# Side-chain variants of a minibinder against the Pca operon regulatory protein

The surface covered by this binder is formed mainly by helices from the two ends of the IclR-ED domain of the *Acinetobacter baylyi* Pca operon regulatory protein. Proline and leucines give it a nonpolar centre, with glutamates along one edge and a short loop at another.

Target sequence: LPKISQPLLNLLTTQTSLIYSVMVLDGYEAITIARSAAHQQTDRVNPYGLHLGNRLPAHATSAGKILLAYLDDHAQQEWLNQYPLQRLTKYTYTNNIDFLRLLSEIKEQGWCYSSEEHELGVHALAVPIYGQQSRVVAALNIVSPTMRTTKEYLIQHILPLLQETARELRNIL

Starting binder, 79 residues: SDDDDEEEAALIDKIADFLADISEKYLSGNPKALAEFRKNIPEAKKYLRKMVRLSFNGENVFEAMRDFKEFLDEVIAAA

In silico complex, binder last:
């Protein structure tokens, strides 16, 4: 998955000048397993500094919430039993009932936008990557400072590109 | 082996096709640029195959990314 996704992430960065990643769930965290090529220090204004092996709390990130939303009901309950929803900002979801409702909404719409739930001044957009048997195996993610992009730009212009890219990845997997 | 090289070359071509499809989605809001892109698919795929090949080899991709960006900008400007 990382090797075949890398050129697609690089294309997205070429077109939009944003940094993209592929993430998987590991316990409490979402882990970066692929990232678009970052050249030079010009990426230092990106507060998420996405690098291979970076770990983020799954409940507070767009990629993490995608990965949790596509777990079955039993797996979602077990995940919540093991891992409390730690507050990271005033915007973090910390109530299990509200969080499960959120995950259901994410699964129905097929994408996740999160703003400032992990870090103030940062927002993100993620879509699922389907593997064999229509199973979600990873999340395709874009993270940006809120000063650099708007929610409207991400939803109107970036989301369709993420969805097309995930569709092409599925055809390879 | 030679069979493994042929399989990788075929995978590179398949991924380059998918990169072209994503590029058409990127241009979909500009019908004239999309039409110009479609007229130049063989040239576009040369850039895209190079990007895929360099990535697979763990080589520096930044020049290839800039070359394809310049190609896209020329397509948009010609529309």
């Amino acid at each position: 998955l990382p090797k075949i996704s890398q050129p697609l992430l690089n294309l997205l960065t070429t077109q939009t000048s944003l940094i993209y990643s592929v993430m998987v769930l590991d316990g409490y965290e979402a882990i970066t397993i692929a990232r678009s090529a970052a050249h030079q220090q010009t990426d230092r204004v990106n507060p998420y500094g996405l690098h291979l092996g970076n770990r983020l709390p799954a409940h507070a990130t767009s990629a993490g919430k995608i990965l949790l939303a596509y777990l079955d009901d039993h797996a979602q309950q077990e995940w919540l039993n093991q891992y409390p929803l730690q507050r990271l900002t005033k915007y973090t979801y910390t109530n299990n009932i509200d969080f499960l409702r959120l995950l259901s909404e994410i699964k129905e719409q097929g994408w996740c936008y999160s703003s400032e739930e992990h870090e103030l001044g940062v927002h993100a957009l993620a879509v699922p990557i389907y593997g064999q048997q229509s199973r979600v195996v990873a999340a395709l993610n874009i993270v940006s400072p809120t000063m650099r992009t708007t929610k409207e730009y991400l939803i109107q212009h970036i989301l369709p590109l993420l969805q097309e890219t995930a569709r092409e990845l599925r055809n390879i997997l | 082996s030679d069979d493994d090289d042929e399989e990788e070359a075929a995978l590179i071509d398949k991924i380059a096709d998918f990169l072209a499809d994503i590029s058409e989605k990127y241009l979909s809001g500009n019908p004239k640029a999309l039409a110009e892109f479609r007229k130049n698919i063989p040239e576009a795929k040369k850039y895209l195959r190079k990007m895929v090949r360099l990535s697979f080899n763990g080589e520096n991709v930044f020049e290839a990314m800039r070359d394809f960006k310049e190609f896209l900008d020329e397509v948009i400007a010609a529309a």

The binder's first helix lies across target Pro7, Leu8 and Leu11 and reaches the acidic edge at Glu164 and Glu168. Its second helix meets target Lys3, Pro7 and Asn10, while its third covers target Thr14 and the loop from Ala37 to His39.

All structures, and all judgements of stronger, weaker or unchanged binding, are computed rather than measured. Each candidate is made from, and compared with, the incumbent, the best design so far.

## 1. M51H + F62Q

With M51H + F62Q, the modelled interface deteriorates. His51 keeps methionine's contact with target Asn10 and adds a hydrogen bond to the Pro7 backbone. Gln62 exchanges aromatic packing along the target loop for a hydrogen bond to the Ala38 backbone. The new bonds may not repay the cost of removing water from polar groups, though neither swap is isolated.

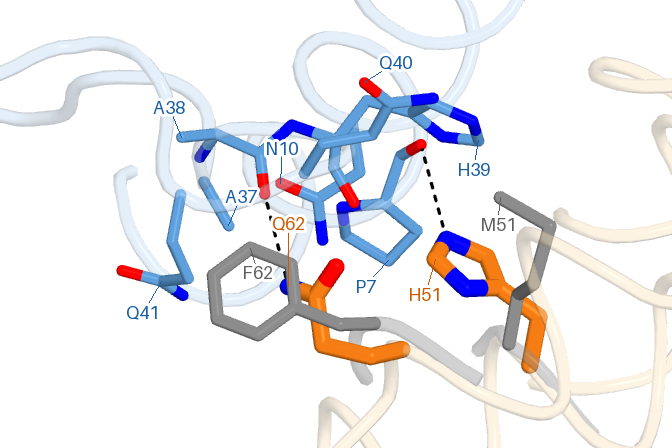
M51H and F62Q near target Pro7, Asn10 and Ala37 to Gln41, with old side chains gray, new ones orange and target residues blue. The close-ups each come from a single predicted structure, whose polar contacts are dashed; a bond that most other predictions lack is treated as absent in the text.

## 2. Y26F

Y26F leaves the modelled interface essentially unchanged. Removing this first-helix hydroxyl eliminates a hydrogen bond to the backbone of target Gln15, but the ring still rests against Gln15 and Leu161. The bond therefore appears dispensable. The incumbent retains tyrosine.

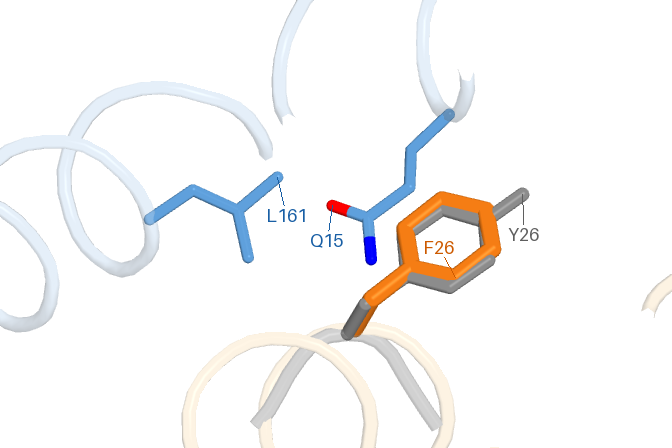
Y26F beside target Gln15 and Leu161.

## 3. I22Y + V61L

The modelled interface deteriorates sharply under I22Y + V61L. In the incumbent, Ile22 nestles among target Leu8, Leu11, Thr165 and Glu168, whereas Val61 only grazes the target. The candidate yields no reliable bound structure, so its contacts are unknown. Tyrosine may be too large for the isoleucine's site, but a role for Leu61 cannot be excluded.

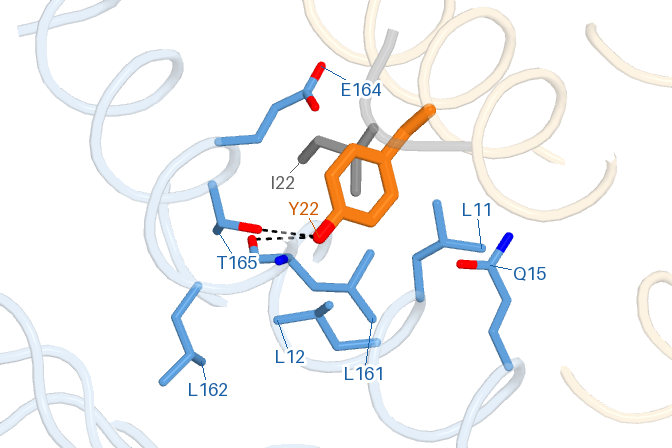
I22Y among target Leu11, Gln15, Leu161 and Thr165.

## 4. S23A

S23A causes the modelled interface to deteriorate. The first-helix serine hydrogen-bonds to target Gln15, while alanine only brushes Gln15 and Leu11. Since the swap removes just a hydroxyl, this bond probably contributes more than the one made by binder Tyr26.

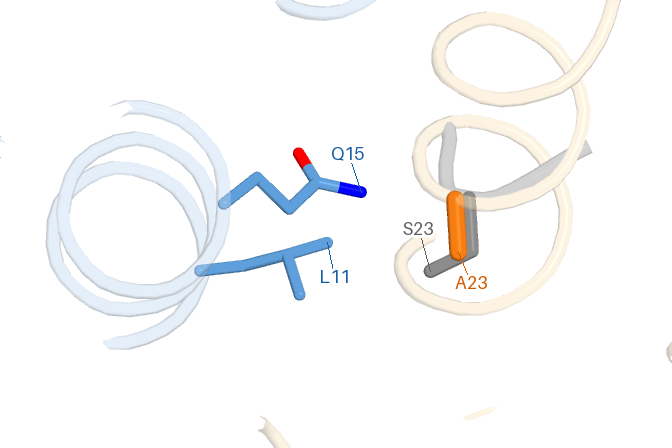
S23A beside target Leu11 and Gln15.

## 5. E8N + F62I

After E8N + F62I the modelled interface holds steady, and neither swap is kept. Asn8 gives up the salt bridge to target Lys3, and Ile62 covers target Ala37 and Ala38 without reaching His39. Neither lost contact seems essential; exposed salt bridges often add little because water competes for both charges.

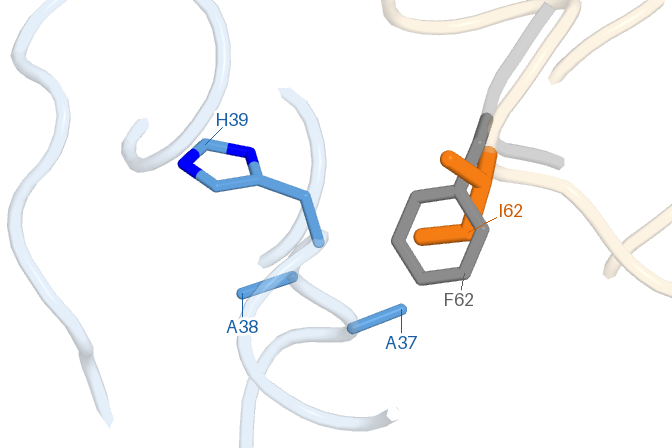
F62I against target Ala37, Ala38 and His39.

## 6. I15G + Y26F + F62L

Combining I15G + Y26F + F62L makes the modelled interface deteriorate. Gly15 loses isoleucine's packing against target Pro7 and Ile172, and glycine also tends to destabilise helices. Phe26 loses its hydrogen bond but additionally reaches target Leu11 and Leu12, while Leu62 retains only Ala37 of the target loop. The loss cannot be assigned to one swap.

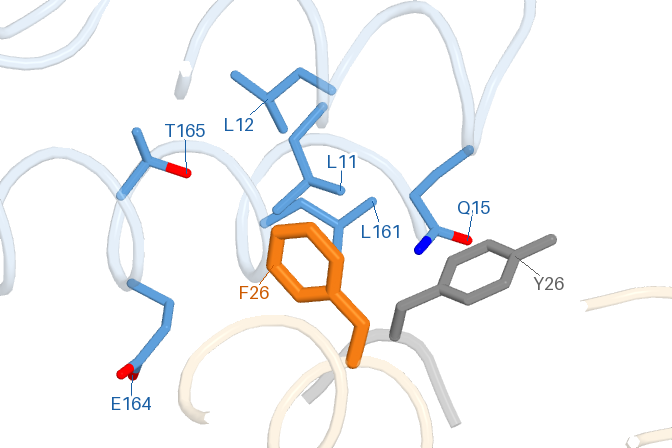
Y26F among target Leu11, Leu12, Gln15 and Leu161.

## 7. Y26F + F62L

With Y26F + F62L, the modelled interface again deteriorates. Phe26 still meets target Gln15 and Leu161, but Leu62 misses target His39, and binder Ile15 and Phe18 both lose target Ile172. Because Y26F alone is neutral, suspicion falls on leucine or the combination. The loop contacts do not explain why, since the tolerated Ile62 touches the same residues.

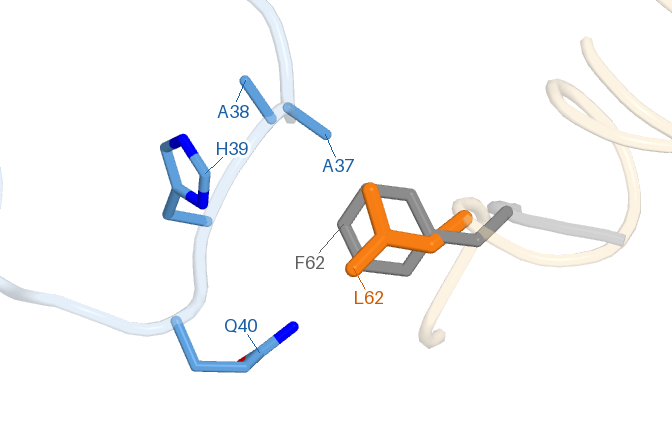
F62L beside target Ala37 to Gln40.

## 8. F56M + F62Y

F56M + F62Y improves the modelled interface, and this candidate becomes the incumbent. Met56 preserves packing against target Lys3 and Pro7, and Tyr62 covers target Ala37 and Ala38 but not His39. The new contacts lie elsewhere: binder Met51 reaches target Leu11, and binder Ser55 touches target Gln6 and hydrogen-bonds to Asn10. The second helix may sit more snugly, although neither swap can take sole credit.

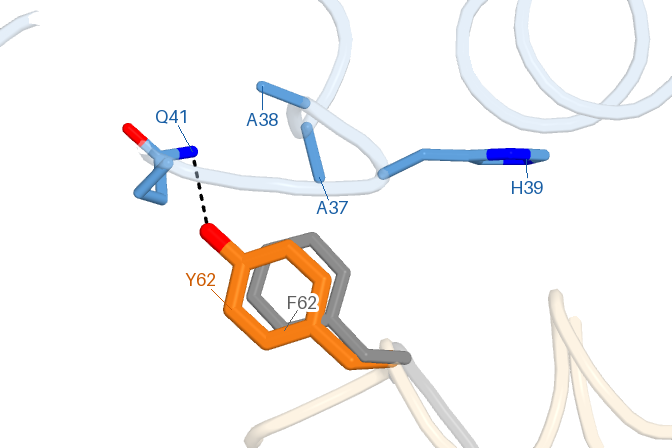
F62Y beside target Ala37, Ala38, His39 and Gln41.

## 9. M56F + Y62F + F68Y

The modelled interface improves slightly with M56F + Y62F + F68Y, and all are carried forward. The restored Phe56 and Phe62 pick up target Ile4 and His39, respectively. The new incumbent differs from the start only by F68Y, which thus accounts for its advantage over that design. On the third helix, Tyr68 keeps target Leu11 and also reaches Thr14, suggesting that a polar-tipped ring suits this border between nonpolar and polar surface.

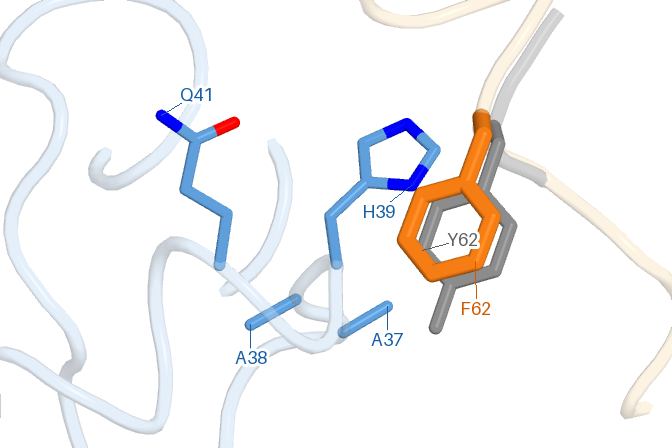
Y62F beside target Ala37, Ala38, His39 and Gln41.

## 10. L19F + V52L

Under L19F + V52L, the modelled interface deteriorates severely. Leu19 sits centrally on target Pro7, Leu8 and Leu11, whereas Phe19 lies over Leu11, Leu12 and Gln15. Leu52, like valine, touches target Pro7. Neighbouring first-helix contacts also rearrange, suggesting that the added bulk of one or both swaps displaces the helix.

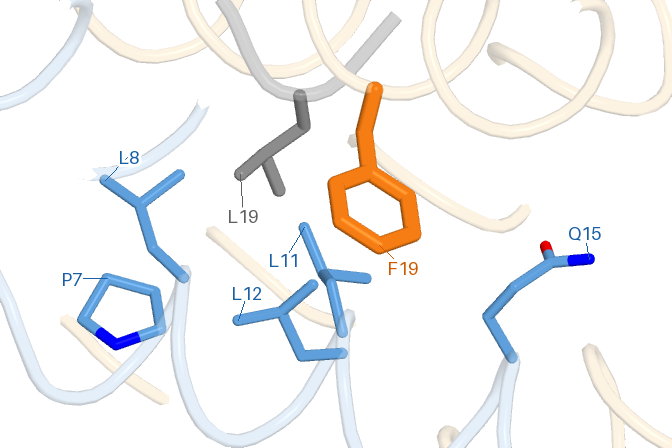
L19F among target Pro7, Leu8, Leu11, Leu12 and Gln15.

## 11. D21R + K25V + F62D

D21R + K25V + F62D makes little difference to the modelled interface, so the incumbent stands. Arg21 replaces an aspartate facing the acidic edge and forms a salt bridge with target Glu168, though it approaches the like-charged Arg167. Val25 keeps lysine's packing partners, while Asp62 nearly loses touch with the target loop. Gains and losses may cancel.

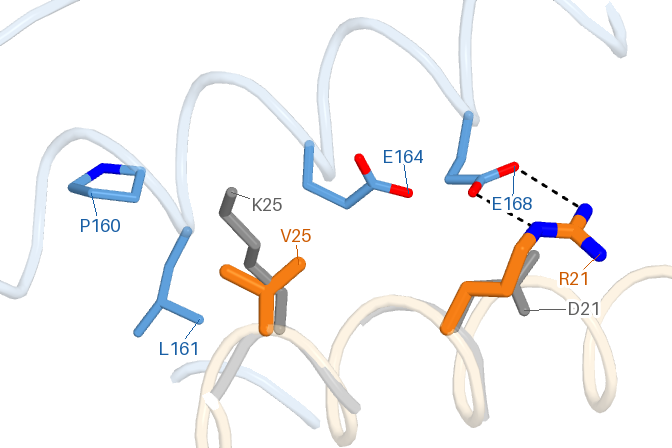
D21R and K25V near target Pro160, Leu161, Glu164 and Glu168.

## 12. K69N

K69N makes the modelled interface deteriorate greatly. The third-helix lysine lies against target Thr14, whereas asparagine hydrogen-bonds to that residue's backbone. Farther away, binder Ile15 and Ile22 lose target Ile172 and Thr165, respectively. Lysine's long aliphatic stem may help seat the binder, but the contacts do not fully explain so large an effect.

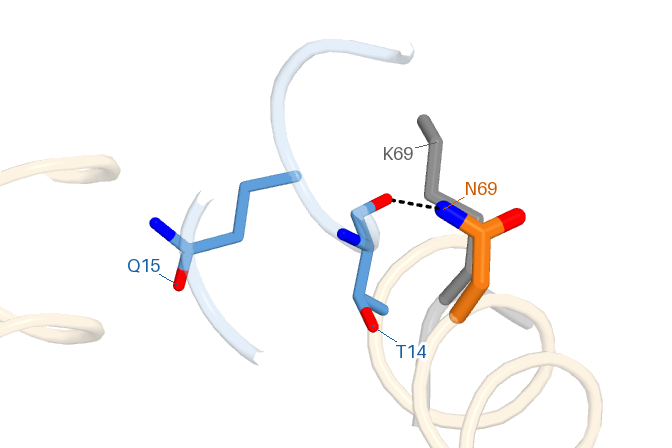
K69N beside target Thr14 and Gln15.

## 13. D21G + I22N

The modelled interface deteriorates with D21G + I22N. Gly21 removes a repulsive charge but is a poor helix former. Asn22 makes hydrogen bonds involving target Gln15, Thr165 and Glu168, yet loses isoleucine's contact with Leu8. Polar bonds may be an inadequate substitute for nonpolar packing here, although glycine could share responsibility.

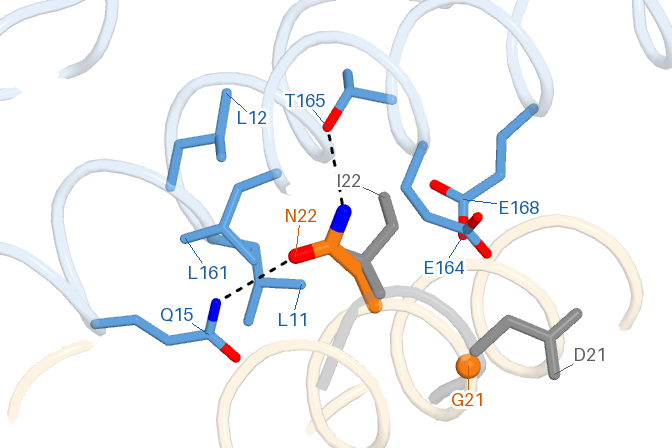
D21G and I22N near target Leu11, Gln15, Thr165 and Glu168.

## 14. K25S + F56W

Following K25S + F56W, the modelled interface deteriorates. Lys25 spans target Pro160, Leu161 and Glu164, but serine reaches only Glu164. Trp56 gains a hydrogen bond to the backbone of target Lys3 and loses Ile4. Either loss of packing could contribute, and this pair alone cannot separate them.

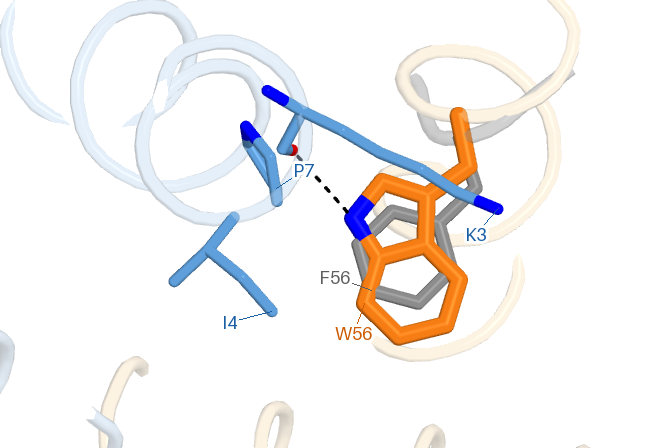
F56W beside target Lys3, Ile4 and Pro7.

## 15. D21H + S55T + F56V

D21H + S55T + F56V leads the modelled interface to deteriorate. His21 replaces charge repulsion with a hydrogen bond to target Glu168, and Thr55 reproduces serine's contacts. Val56, however, has no lasting hold on the target, and binder Ile22 loses target Leu8. Reduced packing may be responsible, as may placing adjacent β-branched residues in the second helix.

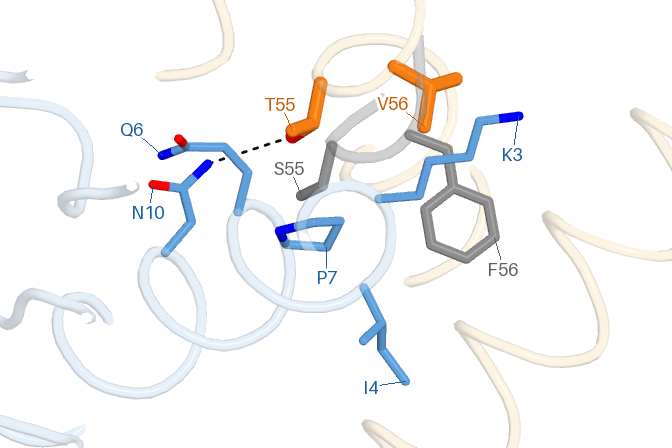
S55T and F56V near target Lys3, Ile4, Gln6, Pro7 and Asn10.

## 16. F56W

With F56W alone, the modelled interface is about the same, and phenylalanine stays. Tryptophan still covers target Lys3 and Pro7, trading Ile4 for a hydrogen bond to the Lys3 backbone. This points to K25S, alone or in combination, as the likely liability in candidate 14.

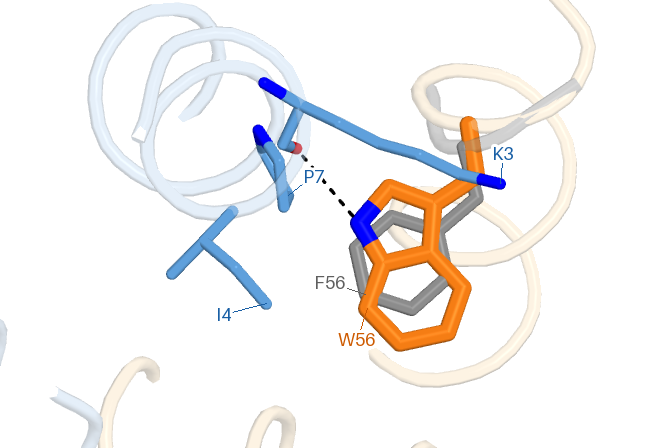
F56W against target Lys3, Ile4 and Pro7.

## 17. F18A

F18A improves the modelled interface slightly and enters the incumbent. The first-helix phenylalanine contacts target Glu168, Asn171 and Ile172. Alanine keeps only Glu168, while binder Lys14 now meets target Ile172. A large ring may fit awkwardly on this partly polar edge, but the contacts alone do not explain the gain.

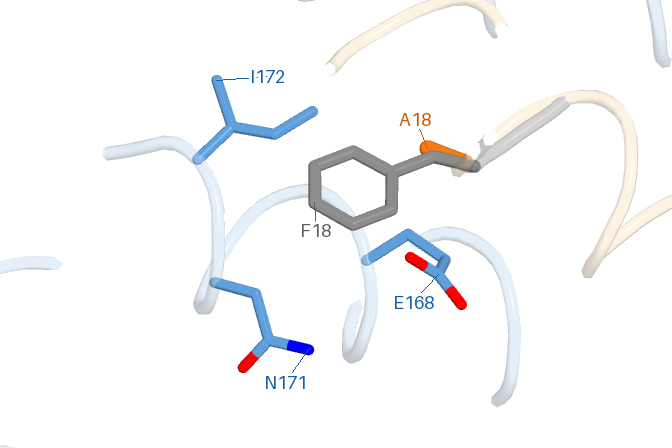
F18A beside target Glu168, Asn171 and Ile172.

## 18. F56K

The modelled interface is largely unaffected by F56K, which is not retained. In the current incumbent, Phe56 touches target Lys3 and Ile4. Lysine makes no persistent contact, and binder Met51 and Ser55 also lose some packing. The ring thus appears dispensable in this background.

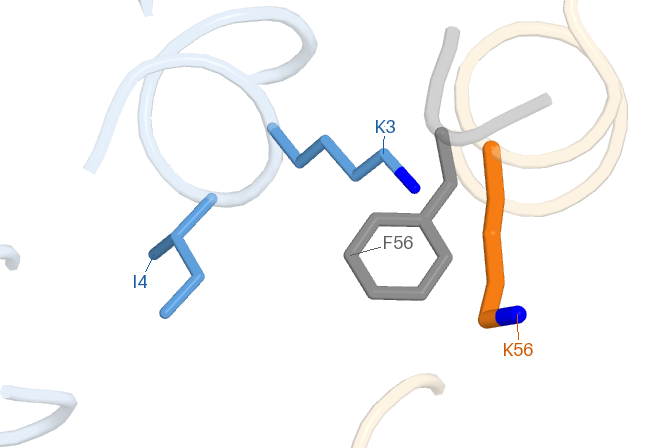
F56K near target Lys3 and Ile4.

## 19. F56N + V61N

With F56N + V61N, the modelled interface deteriorates slightly. Asn56 keeps target Lys3 but loses Ile4, and Asn61, like valine, scarcely reaches the target. Binder Ser55 also loses its hydrogen bond to target Asn10. That loss, or asparagine's weak preference for helices, could explain the small decline.

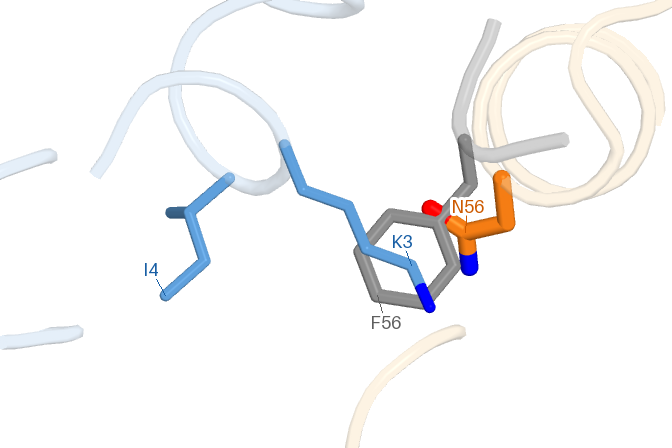
F56N near target Lys3 and Ile4.

## What the target asks of a binder

The best design overall is candidate 17, which differs from the start by F18A + F68Y. Its modelled interface is greatly improved over the starting one and is predicted with confidence.

Final sequence: SDDDDEEEAALIDKIADALADISEKYLSGNPKALAEFRKNIPEAKKYLRKMVRLSFNGENVFEAMRDYKEFLDEVIAAA

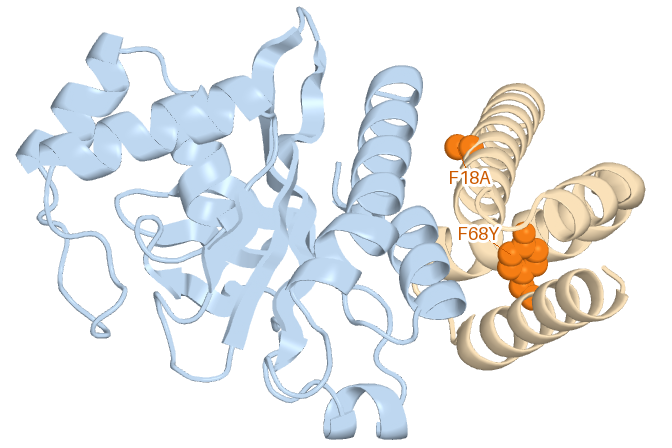
The final complex, with the target pale blue, the binder pale orange and the side chains changed by F18A and F68Y as orange spheres.

The predictions favor a core of medium-sized aliphatic side chains, with binder Ile15, Leu19 and Ile22 covering target Pro7, Leu8 and Leu11. Around it, they favor Ser23 hydrogen-bonding to target Gln15, Tyr68 bridging target Leu11 and Thr14, and Lys69 lying against Thr14. Binder position 25 appears to need enough carbon to reach target Pro160 and Leu161, position 26 accepts either tyrosine or phenylalanine, and position 18 does slightly better with alanine than with phenylalanine.

Binder positions 56 and 62 are more permissive, although their outcomes vary with the residue and the accompanying swaps. The predictions disfavor candidates that enlarge Leu19 or Ile22, make position 22 polar, or introduce glycine into the first helix, all on evidence from combined swaps. Giving up close packing to gain a hydrogen bond brings no predicted advantage on this surface.